# Shaping a helical minibinder against a DUF1122 protein

A tryptophan, set in a loop just ahead of a run of glycines, is the landmark of this site on a bacterial DUF1122 domain-containing protein. Nearby strands mix aromatic and charged side chains. The binder is a 90-residue miniprotein with three helices. All structures and binding effects here are predicted by computer, not measured at the bench.

Target sequence: MRLSKTTIDDLRSRLREGTEWGEGRFYAVKVKVGRFAEEEDFVMVLEDKHILTVKLFYGREPYWKPWAELFDIDTSFFESPAEDWLYRLLSDRFDRLFVEYYTDPKTMWELKKGVPVEETRLGKKLRDLGYVRFRDWYIPEGGREGGYKIQAER

Starting binder: MSRRERRFRSEFQSILIKVDFAIEDYAEAEGLSEEEKAELDRLFKQFVRETYPIYLRLRKKLAKSDDIEEVIDELKEEAERVFERIFLGE

Structure prediction before any mutation:
Amino acid sequence: MRLSKTTIDDLRSRLREGTEWGEGRFYAVKVKVGRFAEEEDFVMVLEDKHILTVKLFYGREPYWKPWAELFDIDTSFFESPAEDWLYRLLSDRFDRLFVEYYTDPKTMWELKKGVPVEETRLGKKLRDLGYVRFRDWYIPEGGREGGYKIQAER
Amino acid sequence: MSRRERRFRSEFQSILIKVDFAIEDYAEAEGLSEEEKAELDRLFKQFVRETYPIYLRLRKKLAKSDDIEEVIDELKEEAERVFERIFLGE
């Protein structure tokens, strides 16, 4: 799905407005335009603490579908109100998500035990938002090479 | 692995994701044959093989750098050149 200019501006505004997290506010403080004009990075913080990076790729339909990618994530993000708020916000606009789980100890442990991706702590949250295809993404050159990202699509 | 190294790995993976899904989305949009998809897959594997040593070299440079963003930008620039050569014929 291609994001319109109005939709993109609304998404930026909601990220900058943020949401409450305990007694603080979780919100975007930086926007960096990527090497492609359709790509933007936001640094999300709680107070002054870097919580995660959100990369938005707005797509070039029909040749590039949009996606969002979450990485460099502080462990406190997982199981917080900010996690649910951010996934819901992004799920309204993106059919394709990537979430780094390296610092999510429950999801890491479940995957090591062989729990299917969609049945992990993180996978269930995305499935509840309507995503139906899940992969534990890896570097294609011959196996699971320290990827640590769940790919979710609908 | 350090937080800086993990972030650098994530940036490299983001580059690979962009190329992988550009190929996938292009093949779907153009209705490419199985043979054409296989050729694009071969080219993607070549892209990974040629960029992985660059990623490893720059990851070592990262350990000595005061500016992680500069090393990330160098990775992106080098990967772009590899992409252009492999997929666009220079």

The binder lays helix 1 across the site, while helices 2 and 3 touch its margins. Each round makes substitutions in the baseline, the best design so far, and is compared with it.

## Round 1: F21Y, D25E, R49W

With F21Y, D25E and R49W, predicted binding is weaker, and the starting design remains the baseline. In helix 1, Y21 keeps the phenylalanine's packing against target R96, F98 and Q151, adding contact with W67 and hydrogen bonds to Q151 and E153. The longer E25 still pairs with target R96 but stops packing against K65, and binder E28 loses its salt bridge to that lysine. In helix 2, W49 rests on target E141 as the arginine did. New hydrogen bonds evidently do not guarantee a gain, though no single substitution can be blamed.

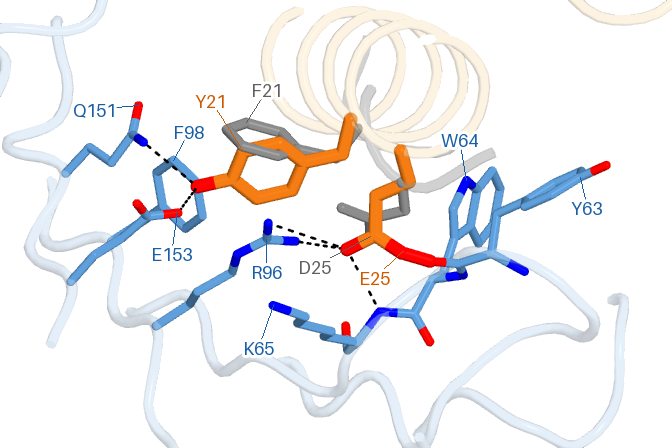
F21Y and D25E near target W64, K65, R96, F98, Q151 and E153, with old side chains in gray, new ones in orange and target residues in blue. Throughout, dashed lines are the polar contacts of just the one model drawn; the description keeps to bonds found in a majority of the models.

## Round 2: D20E

D20E is predicted to be tolerated, with no real change, and is not kept. The aspartate in helix 1 only grazes target W137, whereas the longer glutamate hydrogen-bonds to it and forms a salt bridge with R135. Meanwhile, binder E11 loses its salt bridge to target K55, which may offset the gain.

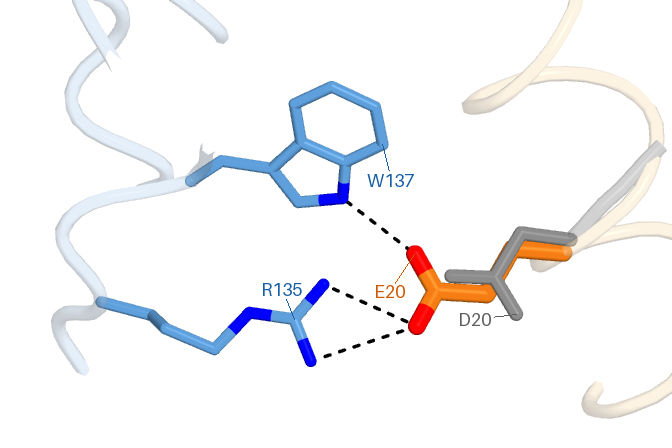
D20E beside target R135 and W137.

## Round 3: S10T, L16V, E77Q

The combination of S10T, L16V and E77Q scores far below the baseline and is dropped. In helix 1, T10 keeps the serine's contacts with target F71 and E100 but loses a backbone hydrogen bond to K149. The shorter V16 still touches target W137 but no longer reaches I139. In helix 3, Q77 stays against target R35, now without a complementary charge. Both helix 1 substitutions branch close to the backbone, which helices tend to disfavor, so that may add to the cost.

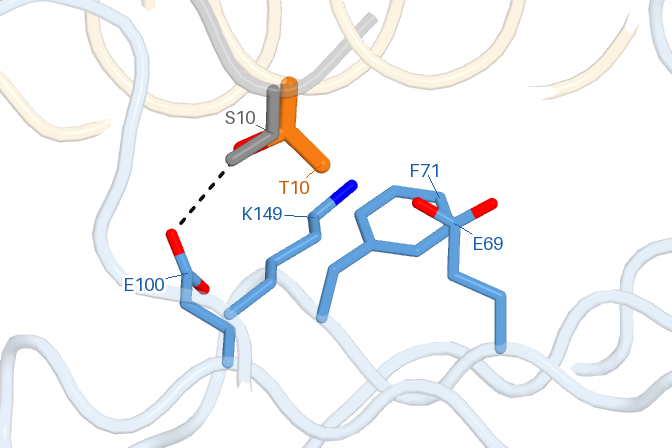
S10T among target E69, F71, E100 and K149.

## Round 4: E28K, K45N, Y52V

A design carrying E28K, K45N and Y52V is expected to be a weaker binder, so the baseline stands. Reversing the charge at binder position 28 removes the salt bridge to target K65. In helix 2, N45 gives up a faint contact with target E141, and V52 cannot replace the tyrosine's hydrogen bond to E145. Binder Q13 and L16 also come away from target W137. The losses are too scattered to single one out.

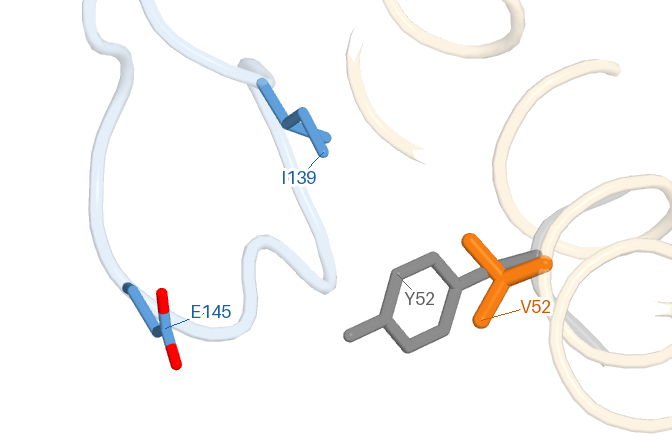
Y52V near target I139 and E145.

## Round 5: F21L

F21L is predicted to be advantageous and becomes the new baseline. The leucine, in helix 1, keeps contact with target R96 and F98 and trades Q151 for W67. Binder Q13 also gains a hydrogen bond to the backbone of target W137. Since the tyrosine of round 1 also reaches W67, that contact alone is an unlikely explanation. A compact aliphatic side chain may simply fit among the target's rings better than another ring does.

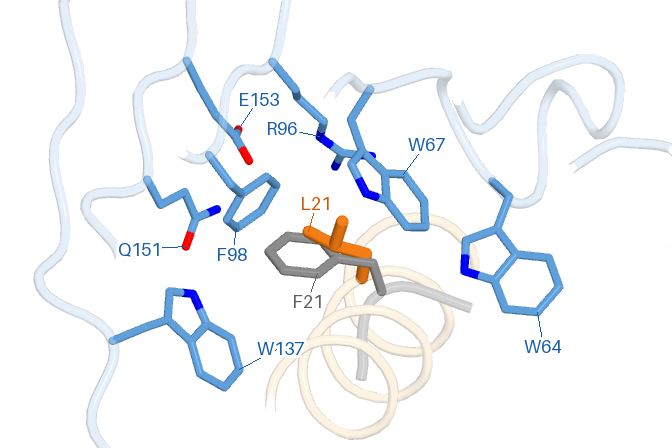
F21L with target W67, R96, F98 and Q151.

## Round 6: R9W, I17L, E28R

Predicted binding is stronger with R9W, I17L and E28R, and all three helix 1 substitutions are carried forward. Where R9 lies against target I139 and Y148, W9 sets its broad ring against Y102 and Y148. L17 keeps the isoleucine's contacts with target W67, F98 and W137 and extends to E69 and K149. R28 looks unfavorable, exchanging a salt bridge for a positive charge close to target K65 and R96. Better packing may outweigh that repulsion, but this round cannot divide the credit.

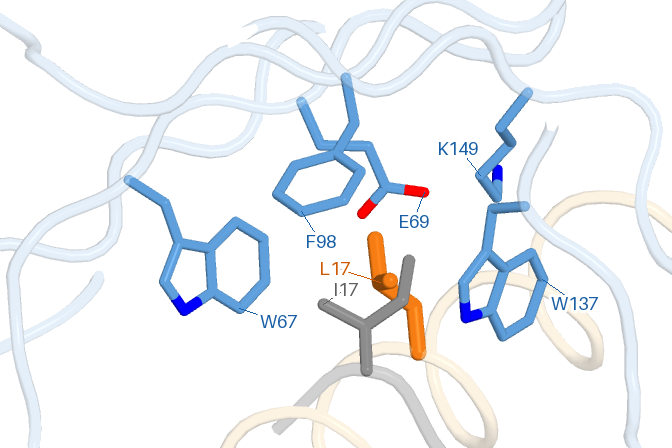
I17L among target W67, E69, F98, W137 and K149.

## Round 7: M1W, R6K

Together, M1W and R6K score level with the baseline and are set aside. At the binder's N-terminus, W1 lies against target E145 instead of Y102. In helix 1, K6 keeps the arginine's contact with target T103 and salt bridge to D72, adds a bridge to E100, and leaves Y102. Either positive side chain seems to suit this acidic patch.

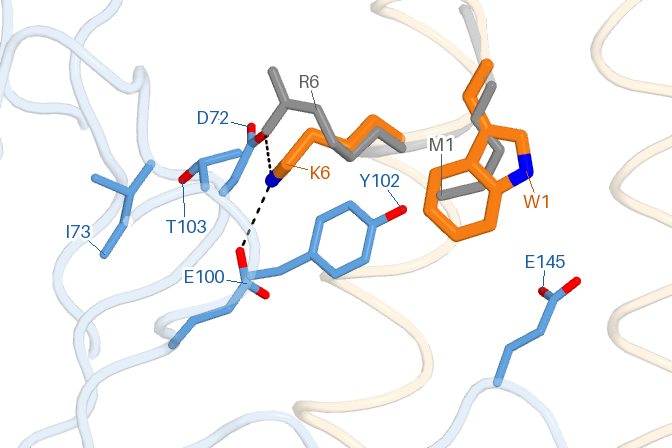
R6K and M1W near target D72, E100, Y102, T103 and E145.

## Round 8: F12Y

F12Y leaves predicted binding essentially unchanged and is not adopted. Although this position is in helix 1, neither ring makes lasting contact with the target, so the added hydroxyl probably has little to contribute.

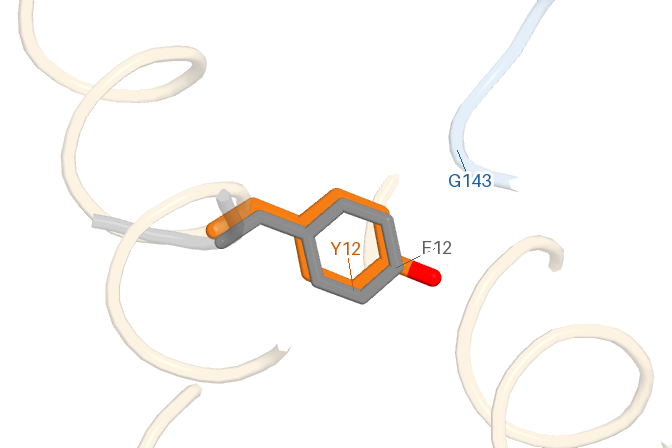
F12Y with target G143.

## Round 9: R7I, D41K, V48F

The set R7I, D41K and V48F is predicted to be severely damaging and is discarded. In helix 1, I7 still touches target D72 but has no positive charge to offer it. Binder position 41, in helix 2, stays clear of the target with either charge. Further along that helix, F48 keeps the valine's contact with target I139 and also meets G142, where its bulk may crowd the loop. Binder M1 and W9 both leave target Y102, and R3 loses its salt bridge to D74, suggesting that helix 1 has shifted.

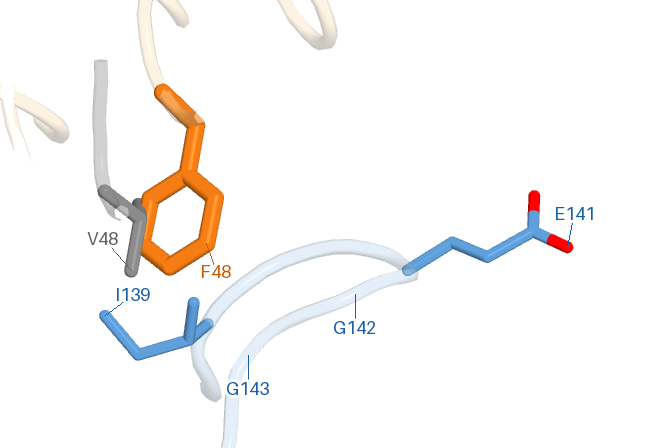
V48F beside target I139, E141 and G142.

## Round 10: L17I

Restoring isoleucine with L17I scores far below the baseline, so leucine stays. I17 holds on to target F98 and W137 but loses W67, E69 and K149, and binder M1 and W9 again leave target Y102. The two side chains are isomers, which points to shape: leucine branches farther from the backbone and appears to fill this pocket better. The reversal also suggests that I17L contributes to the gain in round 6.

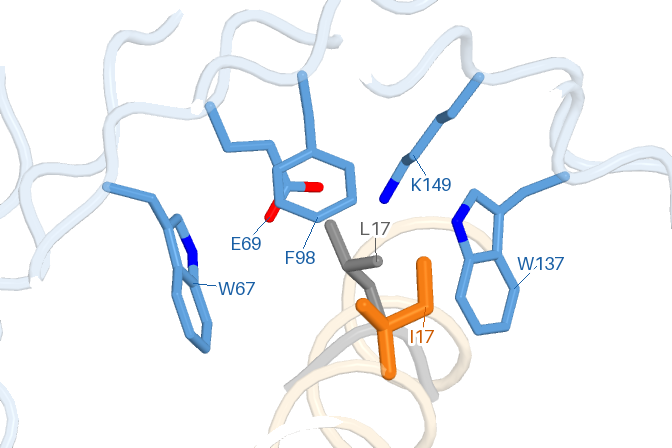
L17I among target W67, E69, F98, W137 and K149.

## Round 11: A22L, E84Y

With A22L and E84Y, the design is expected to be a stronger binder and takes over as the baseline. In helix 1, alanine only brushes target W64, whereas L22 packs against it and makes a backbone hydrogen bond to it. In helix 3, position 84 goes from no stable contact to a light touch on target R35, while binder D73 loses its salt bridge to target K32. Covering the tryptophan is the more plausible source of the gain, though neither substitution is tested alone.

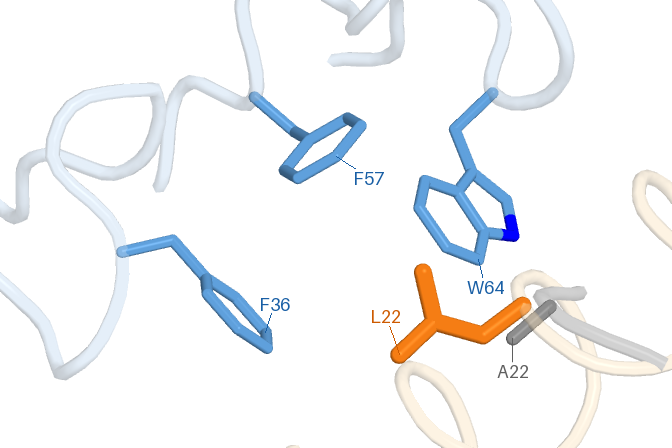
A22L near target F36, F57 and W64.

## Round 12: R7Q, L16I

R7Q and L16I are predicted to be tolerated but bring no clear gain, and the baseline is retained. In helix 1, Q7 stays against target D72 without the arginine's salt bridge. I16 keeps the leucine's contact with target I139 and adds W137. The salt bridge may be dispensable, or the extra packing may make up for it.

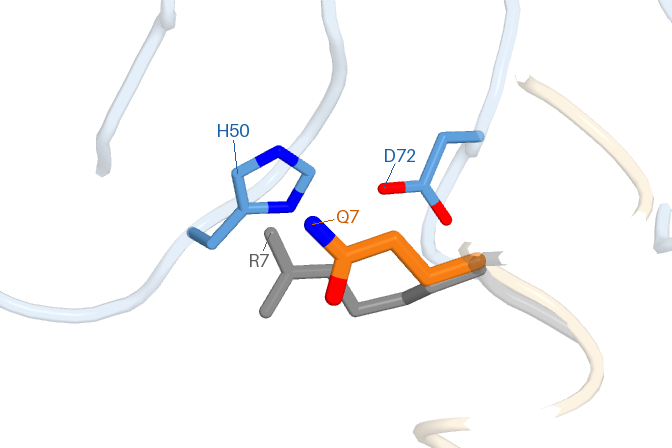
R7Q beside target H50 and D72.

## Round 13: L17N

Predicted binding is much weaker with L17N, which is not kept. Asparagine still touches target F98, W137 and K149 but loses E69. It branches at the same point as leucine, yet its polar amide is probably costly to bury against aromatic rings. Taken with round 10, this suggests that the pocket needs both leucine's shape and its hydrophobicity.

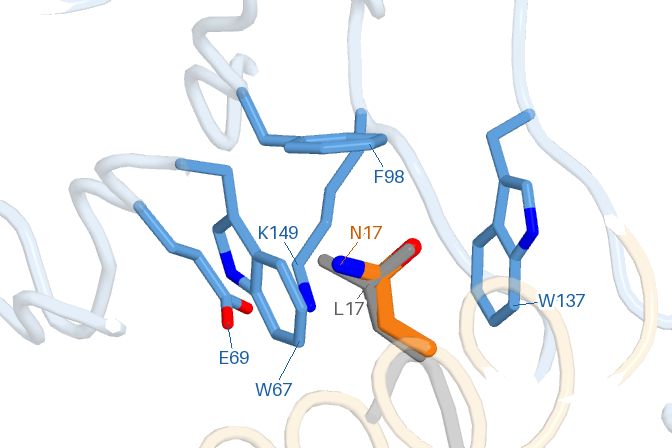
L17N among target W67, E69, F98, W137 and K149.

## Round 14: D25M

D25M scores below the baseline, and the aspartate stays. Methionine packs against target W64 and W67, but it cannot make the salt bridge to R96 or the hydrogen bond to the K65 backbone. Binder E24 picks up target R96, while binder L22 loses its hydrogen bond to W64 and Y26 leaves target Y63. The short acidic side chain seems to anchor this end of helix 1 in a way that extra hydrophobic contact does not replace.

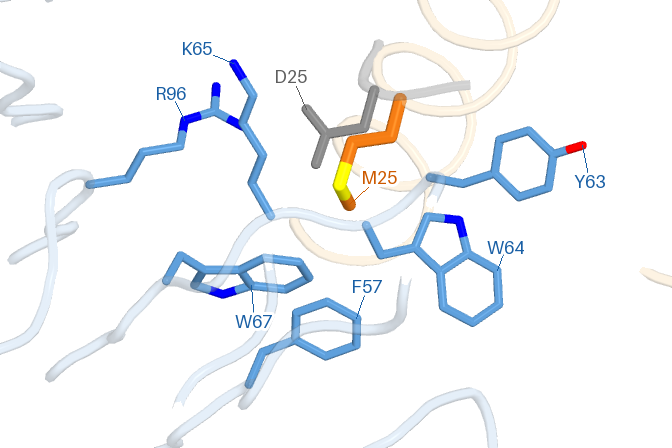
D25M near target W64, K65, W67 and R96.

## Round 15: M1I

M1I makes no appreciable difference to predicted binding and is not adopted. The N-terminal methionine rests on target Y102, whereas isoleucine finds no stable partner. As in round 7, that contact appears to matter little.

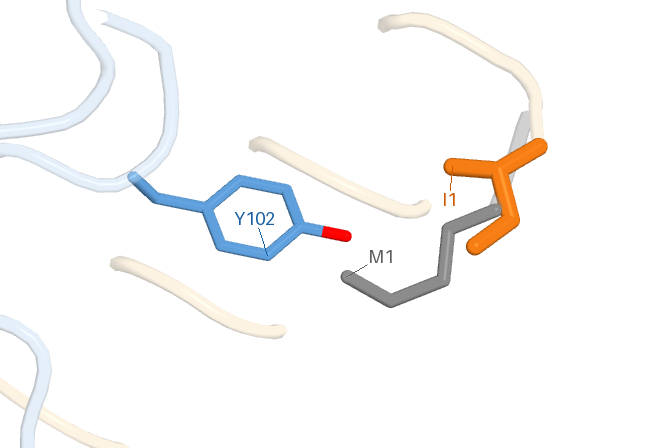
M1I with target Y102.

## What this target wants

The best design comes from round 11 and carries R9W, I17L, F21L, A22L, E28R and E84Y. Its predicted binding is much stronger than that of the starting design, and its interface is modelled with confidence.

Final binder: MSRRERRFWSEFQSILLKVDLLIEDYARAEGLSEEEKAELDRLFKQFVRETYPIYLRLRKKLAKSDDIEEVIDELKEEAERVFYRIFLGE

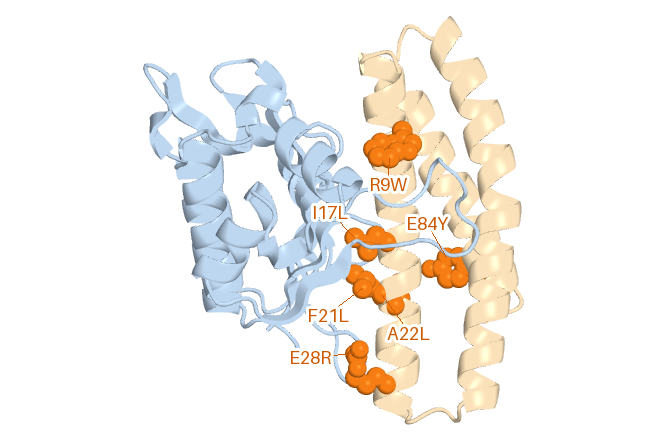
The final complex, with the target in pale blue, the binder in pale orange and side chains that differ from the start as orange spheres.

The predictions favor a helix 1 that presents leucines to the target's aromatic residues. The clearest cases are binder L17, against target F98 and W137, and binder L21, against target W67 and F98. Binder L22 on target W64 and binder W9 against target Y102 and Y148 also look helpful, although each arrives with other substitutions.

Around this core, the models favor a short acid at binder position 25, facing target R96 and the K65 backbone. Binder S10, Q13 and S14 supply hydrogen bonds, while R3 and R7 meet target D74 and D72. Binder positions 1, 6, 12 and 20 accept the alternatives tried, and R28 has no demonstrated merit of its own.

The predictions argue most firmly against isoleucine or asparagine at binder position 17, and also against methionine at 25 and phenylalanine at 21. Threonine at 10, valine at 16 and phenylalanine at 48 deserve caution, though they appear only in combinations. Above all, the predictions reward hydrophobic side chains whose shapes fit among the target's rings.